The target is an exonuclease of the DNA polymerase III epsilon subunit family from Geoglobus, possibly a single domain of it: MVEGLRDVEFCVIDLETTGLNTKKDEIISFASIPVRDMTIHLDEAFYTLIRPEKFRVDSIKYHGITESDLRDAPTFAEVADRIEEVIDDRVIVGYAVWVDVEFLKNAFKKKLKKKLRVERYVDVAEVEAWLIKKRGSAVTFRLDFESLMKIYRVEGFQRHTALGDAFSTAYVFLKQLSQLEDYSVNVIDLVRIGRRMLF

The starting design is an 84-residue minibinder: MKLKEIYDPDMRAVQIRFKSKEAFEEFMKLFEEKVKEKGLEDDEYEVEIKKEKGSKEITAIFSSDSDEILQLVISVYLEVMEKR

The predicted pose of the binder on its target:
């Protein structure tokens, strides 16, 4: 018997990074929010800044995170156990989430010599593309995050922070879960849907 | 999980576990003020309270068909967190 969507632990994540290169850029903040049984568990949200090994002025400009904030932040090694704890045995959810997963895998390998295992992840943009097709419409390009927010009337929570964007993603995903249940989508189906069409 | 006794597939919720009754009451005061400010009605959401025997913790589950109300719960929670 396949696990139903209400029986699964989902972990919605978002990262802020110094750039887009998963091998040379660094994670500077991490947010996670649990979703289970069609419920966002607000008090279980986890957010941390992460001190990079190399400080870059231009990356600060895009995040609203100051150099002073980052100098006071814990290192990746200091928060790694907590990060692993919040994602362990859960289905990871996010926007362009394969990028975030790659950043995390690279950070665990480079800074801790540890292989992070993430077996199941779901991209909310891929889920939306599937839902649009199920309703009989064409999808010709990847939906951006702003479009997803508009579709689900998400006002935004502290935009351009990992925590605020993670909450926006969690709300989008909550609305998607209701629809997926209506189509009798199970966990195996959802993971397949959410991993398609990666560039 | 518990059989098919009661299952509402349309129910969407936001849950907060408060460490004390006082924390819950402070949150509710601010949340209800914001509901009134936005011209929303008390009958547009439900709050289910769960409390384990012997625990000071209060779990509040906010359910609503209104995207505006559920997002307001999230916004108020974030506001309370920022002030700490």
């Amino acid at each position: 018997m396949v696990e139903g969507l209400r029986d699964v632990e989902f972990c919605v994540i978002d990262l802020e990074t110094t750039g887009l290169n998963t091998k040379k850029d660094e994670i500077i903040s991490f947010a996670s929010i649990p979703v289970r049984d069609m419920t966002i568990h607000l008090d279980e949200a986890f957010y941390t800044l992460i001190r990079p090994e190399k400080f870059r002025v231009d990356s600060i400009k895009y995040h609203g995170i100051t150099e002073s904030d980052l100098r006071d932040a814990p290192t990746f090694a200091e928060v790694a156990d907590r990060i692993e704890e919040v994602i362990d045995d859960r289905v990871i959810v996010g926007y362009a989430v394969w990028v975030d997963v790659e950043f995390l895998k690279n950070a665990f390998k480079k800074k801790l010599k540890k292989k992070l295992r993430v077996e199941r992840y779901v991209d909310v943009a891929e889920v939306e593309a599937w839902l649009i097709k199920k309703r009989g419409s064409a999808v010709t390009f990847r939906l951006d995050f702003e479009s997803l927010m508009k579709i689900y009337r998400v006002e935004g929570f502290q935009r351009h922070t990992a925590l605020g964007d993670a909450f926006s993603t969690a709300y989008v995903f909550l609305k998607q879960l209701s629809q997926l249940e209506d189509y009798s989508v199970n966990v195996i189906d959802l993971v397949r849907i959410g991993r398609r069409m990666l560039f | 999980m518990k059989l098919k006794e009661i299952y509402d597939p349309d129910m969407r919720a936001v849950q907060i576990r408060f460490k004390s009754k006082e924390a819950f009451e402070e949150f509710m005061k601010l949340f209800e003020e914001k509901v009134k400010e936005k011209g929303l009605e008390d009958d547009e959401y439900e709050v289910e309270i769960k409390k384990e025997k012997g625990s000071k913790e209060i779990t509040a589950i906010f359910s609503s068909d209104s995207d505006e109300i559920l997002q307001l719960v999230i916004s108020v929670y974030l506001e309370v967190m920022e002030k700490r």

The site has two adjoining parts. One is a strand edge around target Thr39 to Leu42, which pairs with the binder's first strand through the backbones of binder Ala13 and Gln15. The other is a hydrophobic surface formed by target Leu42, Phe157, Leu163, Phe167 and Tyr171, covered by the binder's second helix, with target Arg153 and Lys175 at its rim. All structures and binding effects described here are computed, and none is measured. Every substitution is in the binder, and each step is made on and compared with the template, the best design so far.

Step 1 changes Asp8 to Glu, Gln15 to Glu, Leu70 to Ala and Tyr77 to Phe, and predicted binding is much weaker. Glu15 keeps the strand pairing but loses the hydrogen bond to target His41. On the helix, Ala70 hardly reaches target Tyr171, against which the leucine rested. Phe77 adds contacts with target Asp43 and Phe167, while loop position 8 has no stable partner either way. The losses at 15 and 70 are plausible causes, but cannot be separated.

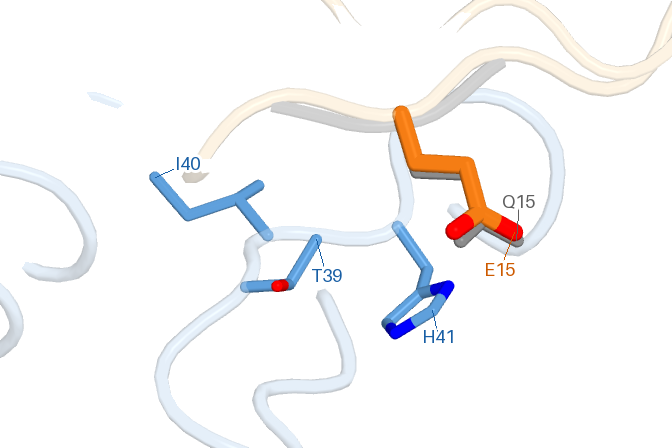
Gln15 to Glu beside target Thr39, Ile40 and His41, with the old side chain gray, the new one orange and target residues blue. Throughout, dashed lines are the polar contacts of just the one model drawn; the text counts only contacts that most of the models share.

Step 2, Asp67 to Ala, is strongly disfavored by the calculation. This aspartate on the second helix forms a hydrogen bond with target Tyr171 and a salt bridge with target Lys175. A methyl group can do neither, and the binder can no longer be placed reliably, which suggests that these polar links help anchor the helix.

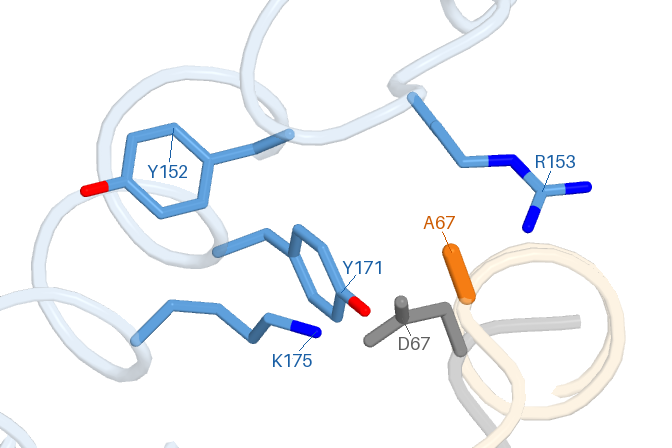
Asp67 to Ala, with target Arg153, Tyr171 and Lys175.

Step 3 changes Arg12 to Leu, and predicted affinity is higher. The arginine, on the first strand, lies against target Leu174 and Lys175, bringing its positive charge close to the lysine's. Leucine keeps both contacts without the charge, so relief of repulsion is the likely benefit. Binder Asp67 also gains a salt bridge to target Arg153, while binder Pro9 loses its backbone hydrogen bond to target Arg6. Leu12 joins the template.

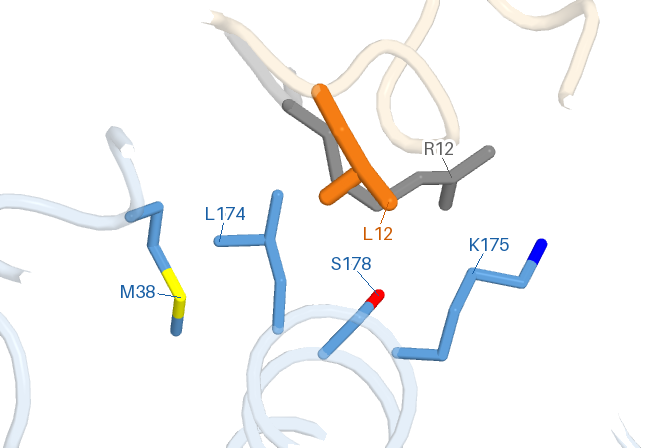
Arg12 to Leu among target Met38, Leu174, Lys175 and Ser178.

In step 4, Met81 to Leu leaves predicted binding about the same. Neither side chain, near the end of the second helix, engages the target consistently in this template, which fits the neutral result. Met81 stays.

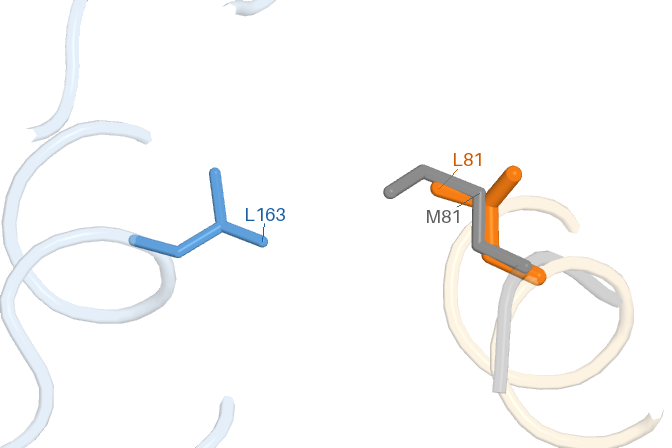
Met81 to Leu, shown with target Leu163.

Step 5 combines Gln71 to Glu, Val73 to Ala, Tyr77 to Lys and Glu82 to Leu, and predicted affinity is far lower. No reliable complex emerges, so only the old contacts of these helix residues offer clues. Gln71 hydrogen-bonds to the backbone of target Arg153 and Glu155, Glu82 bonds to target Gln158, and Tyr77 covers target Leu42, which Val73 only grazes. New charges beside hydrophobic surface at 71 and 77 could be costly, as could the loss of those bonds.

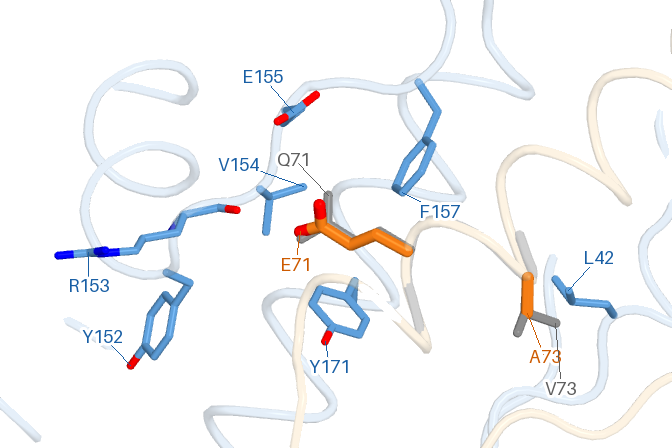
Gln71 to Glu and Val73 to Ala, with target Leu42, Arg153, Glu155, Phe157 and Tyr171.

Step 6 changes Asp67 to Glu, and predicted binding is much weaker. Glutamate retains the salt bridge to target Arg153 but loses target Tyr171 and Lys175. Further along the helix, binder Leu78 and Glu82 give up target Leu163 and Gln158 for target His160. Since the charge is unchanged, the extra methylene probably puts the carboxylate out of position.

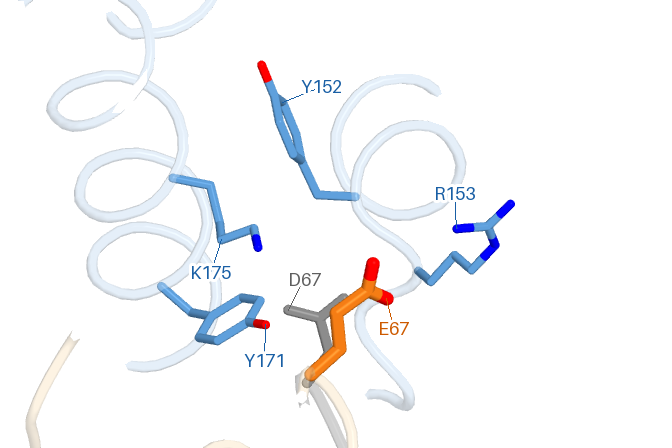
Asp67 to Glu, with target Arg153, Tyr171 and Lys175.

Step 7 brings Asp10 to Ser, Lys19 to Gln, Ile74 to Met and Leu78 to Tyr, a set favored by the calculation. On the helix, the flexible Met74 keeps target Phe157 and Phe167 and exchanges target Leu42 for Ile40 and Tyr171. Tyr78 preserves the leucine's hydrophobic contacts, reaches target Gly164 and hydrogen-bonds to the backbone of target Gln158. In the loops, Ser10 only brushes target Arg6 and Gln19 has no regular partner. The helix pair is therefore the likelier source of the gain, though nothing isolates it. All four enter the template.

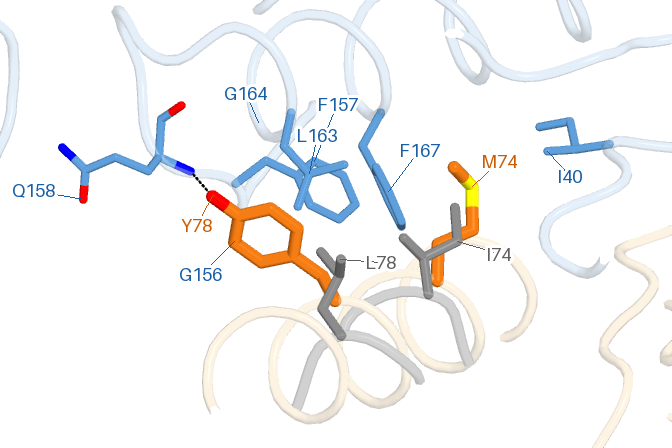
Leu78 to Tyr and Ile74 to Met, with target Ile40, Phe157, Gln158, Leu163, Gly164 and Phe167.

With Leu12 to Gly, Ile16 to Val, Met74 to Ile and Tyr78 to Leu in step 8, predicted affinity is much lower. The reversions at 74 and 78 surrender the added reach and the bond to target Gln158. Glycine removes nearly all of position 12's packing against target Met38, Leu174 and Ser178, and may loosen the strand. Val16 still meets target Leu42, making it the least obvious contributor.

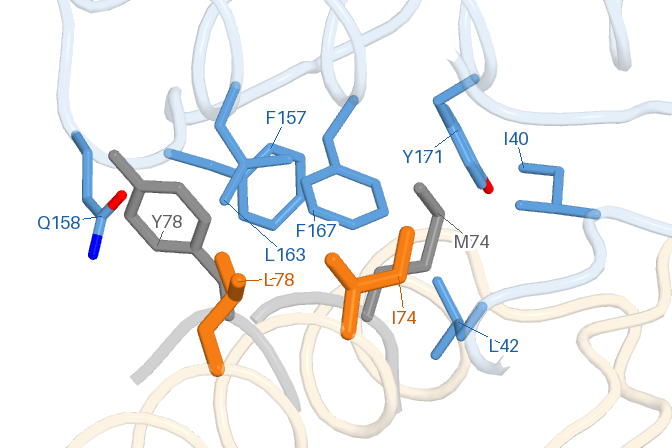
Tyr78 to Leu and Met74 to Ile, with target Ile40, Leu42, Phe157, Gln158 and Phe167.

Step 9 makes Ala13 to Glu, Val14 to Ala, Arg17 to Ser and Tyr78 to Trp, and the calculation strongly disfavors it. Strand pairing survives, and Glu13 adds a hydrogen bond to target Thr39. However, Ala14 largely loses target Leu42, and Ser17 can hydrogen-bond to target Asp43 but cannot replace the arginine's salt bridge. Trp78 stays on the hydrophobic surface without the bond to the target Gln158 backbone. Several losses may be adding up.

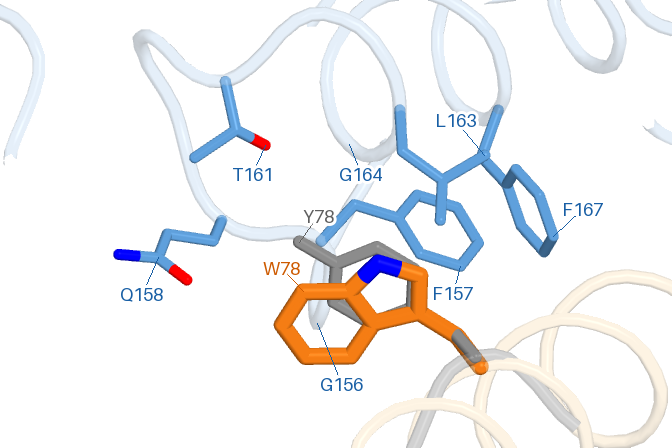
Tyr78 to Trp among target Phe157, Gln158, Leu163 and Phe167.

Step 10 changes Ala13 to Ile, Met74 to Asp and Arg84 to Glu, giving far weaker predicted binding and no dependable placement of the binder. Ala13 belongs to the paired strand and the terminal Arg84 makes no lasting contact, whereas Met74 sits among target Ile40, Phe157, Phe167 and Tyr171. Burying a carboxylate there is the most plausible penalty, although the other substitutions may contribute.

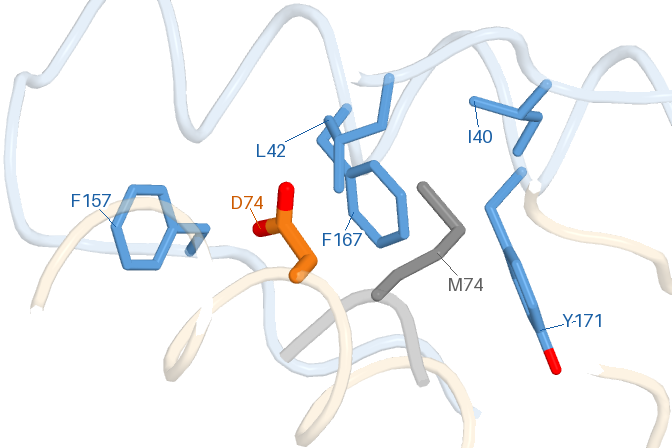
Met74 to Asp among target Ile40, Leu42, Phe157, Phe167 and Tyr171.

Step 11 introduces Gln15 to Tyr, Arg17 to Lys, Tyr78 to Leu and Met81 to Gly, and predicted affinity is far lower. Tyr15 and Lys17 still touch target Asp43, but the hydrogen bonds and salt bridge to it disappear. Leu78 again lacks the bond to target Gln158. In this template Met81 rests on target Leu163 and Phe167, so glycine removes packing and may also destabilize the helix. Both parts of the interface lose contacts.

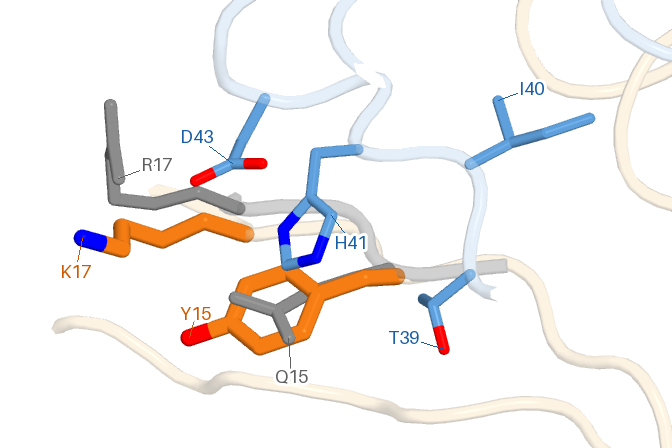
Gln15 to Tyr and Arg17 to Lys, with target Thr39, Ile40, His41 and Asp43.

After Leu3 to Ile, Ala13 to Gly, Gln71 to Leu and Lys83 to Met in step 12, predicted affinity is essentially unchanged. Leu71 trades hydrogen bonds to the backbone of target Tyr152, Arg153 and Glu155 for nonpolar contact with target Val154 and Phe157. Gly13 keeps the strand pairing but loses its contact with target Thr39, and positions 3 and 83 stay off the interface. Gains and losses may cancel, and the template is retained.

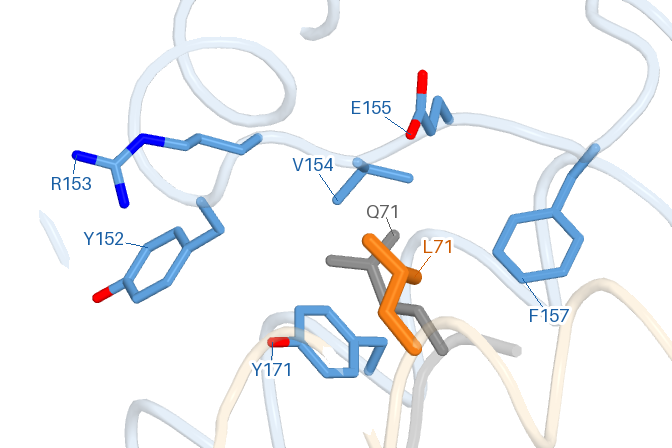
Gln71 to Leu, with target Tyr152 through Glu155, Phe157 and Tyr171.

Step 13, with Gln15 to Met, Arg17 to Lys, Leu70 to Phe and Gln71 to Glu, is heavily disfavored by the calculation. Met15 preserves the backbone pairing, but neither it nor Lys17 keeps the polar side-chain links to target Asp43. Phe70 gains contact with target Tyr171. Glu71 loses the glutamine's hydrogen bonds and lies against target Phe157. Leucine gave up those same bonds in a tolerated variant, so any penalty at 71 more likely comes from the charge.

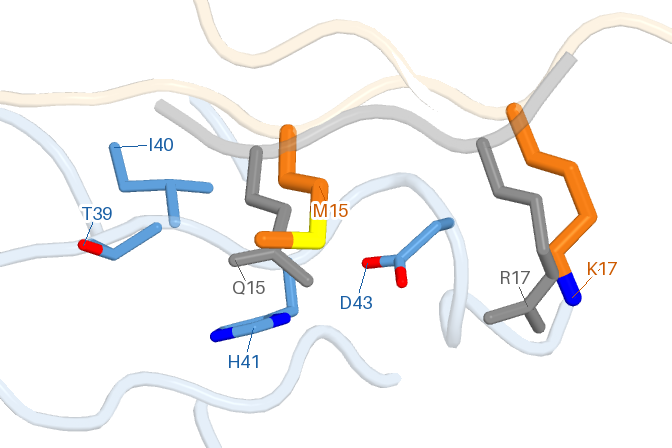
Gln15 to Met and Arg17 to Lys, with target Thr39, Ile40, His41 and Asp43.

In step 14, Ile16 to Lys makes predicted binding much weaker. Lysine still touches target Leu42, but the neighboring binder Gln15 loses its backbone bond and packing with target Asp43. A charged side chain is probably a poor partner for the leucine, and may support the strand less well than the beta-branched isoleucine.

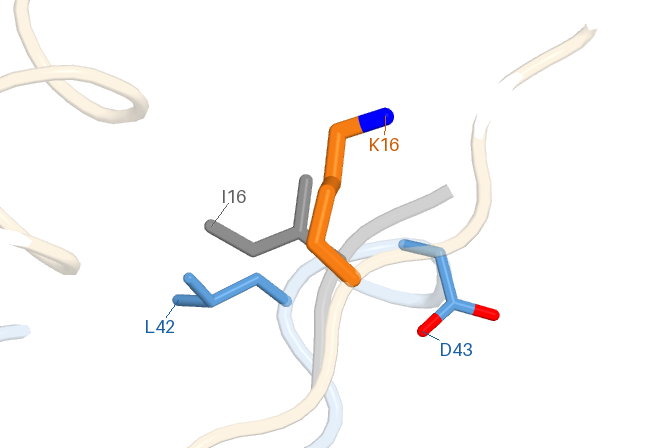
Ile16 to Lys beside target Leu42 and Asp43.

Step 15 combines Ala13 to Gly, Asp67 to Ser, Tyr77 to Phe and Tyr78 to Glu, and predicted affinity is much lower. Ser67 finds hydrogen bonds to target Arg153 and Tyr171 but cannot form the salt bridge with target Lys175. Of the tyrosine's partners, Glu78 retains only target Phe157, and it brings charge onto a hydrophobic surface. These are the likeliest causes, though Gly13 also loses target Thr39 and Phe77 loses target Phe167.

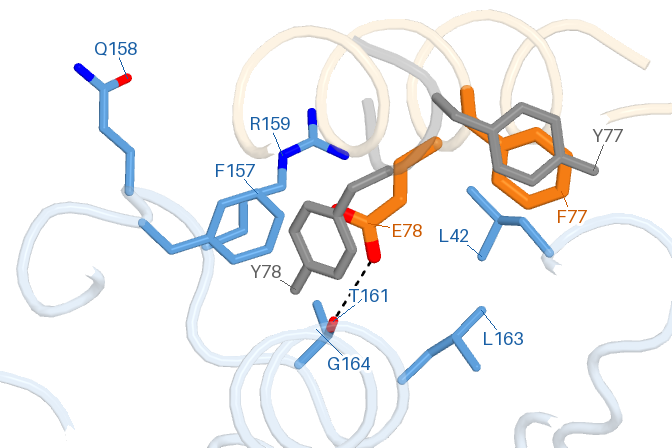
Tyr78 to Glu and Tyr77 to Phe, with target Leu42, Phe157, Gln158 and Leu163.

Step 16 changes Phe18 to Leu, Gln71 to Leu and Leu72 to Ala, and predicted binding is stronger. Leu71 replaces the glutamine's hydrogen bonds with a nonpolar fit against target Phe157 and Tyr171, and binder Met81 gains target Ala45. Neither strand position 18 nor helix position 72 holds a target contact before or after. Since Leu71 brought no net gain alongside different substitutions in step 12, these smaller side chains may let the helix settle differently, but the contacts do not establish the cause. All three are kept.

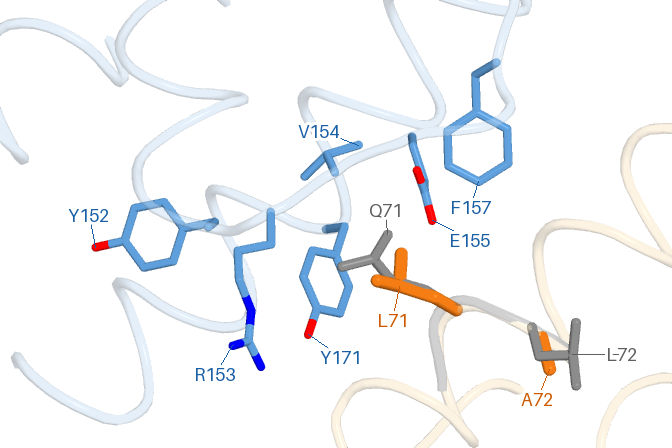
Gln71 to Leu and Leu72 to Ala, with target Tyr152 through Glu155, Phe157 and Tyr171.

The best design overall carries Ser10, Leu12, Leu18, Gln19, Leu71, Ala72, Met74 and Tyr78 from steps 3, 7 and 16. Its interface is modelled with confidence, and its predicted binding is far stronger than that of the starting design.

Its sequence is: MKLKEIYDPSMLAVQIRLQSKEAFEEFMKLFEEKVKEKGLEDDEYEVEIKKEKGSKEITAIFSSDSDEILLAVMSVYYEVMEKR

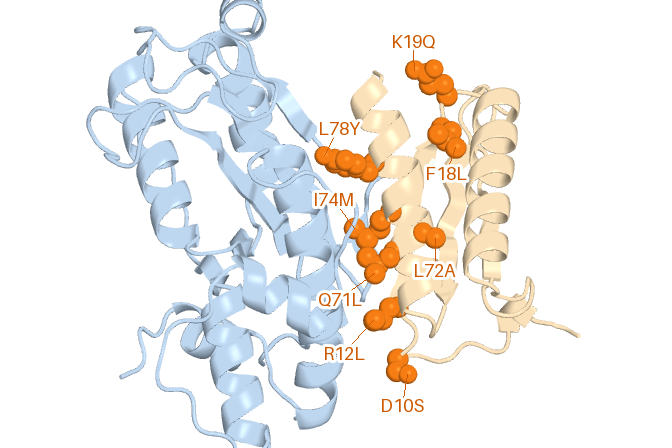
The whole final complex, with the target pale blue, the binder pale orange and side chains that differ from the start as orange spheres.

Against this target, the predictions favor a strand paired with the backbone from target Met38 to Asp43 through binder positions 13 and 15. Along it they prefer leucine at 12, hydrophobic side chains at 14 and 16 against target Leu42, and Gln15 and Arg17 as polar partners for target Asp43. On the helix they favor aspartate specifically at 67, for target Tyr171 and Lys175. Binder Leu71, Met74, Tyr77, Tyr78 and Met81 then cover the hydrophobic surface, with Tyr78 also bonding to the target backbone. The preferences at 12, 16 and 67 rest on single substitutions, while the others are inferred from combinations. The predictions argue against positive charge near target Lys175, charged side chains at binder positions 16, 71, 74, 77 or 78, and trimming the large packing residues of the interface to alanine or glycine.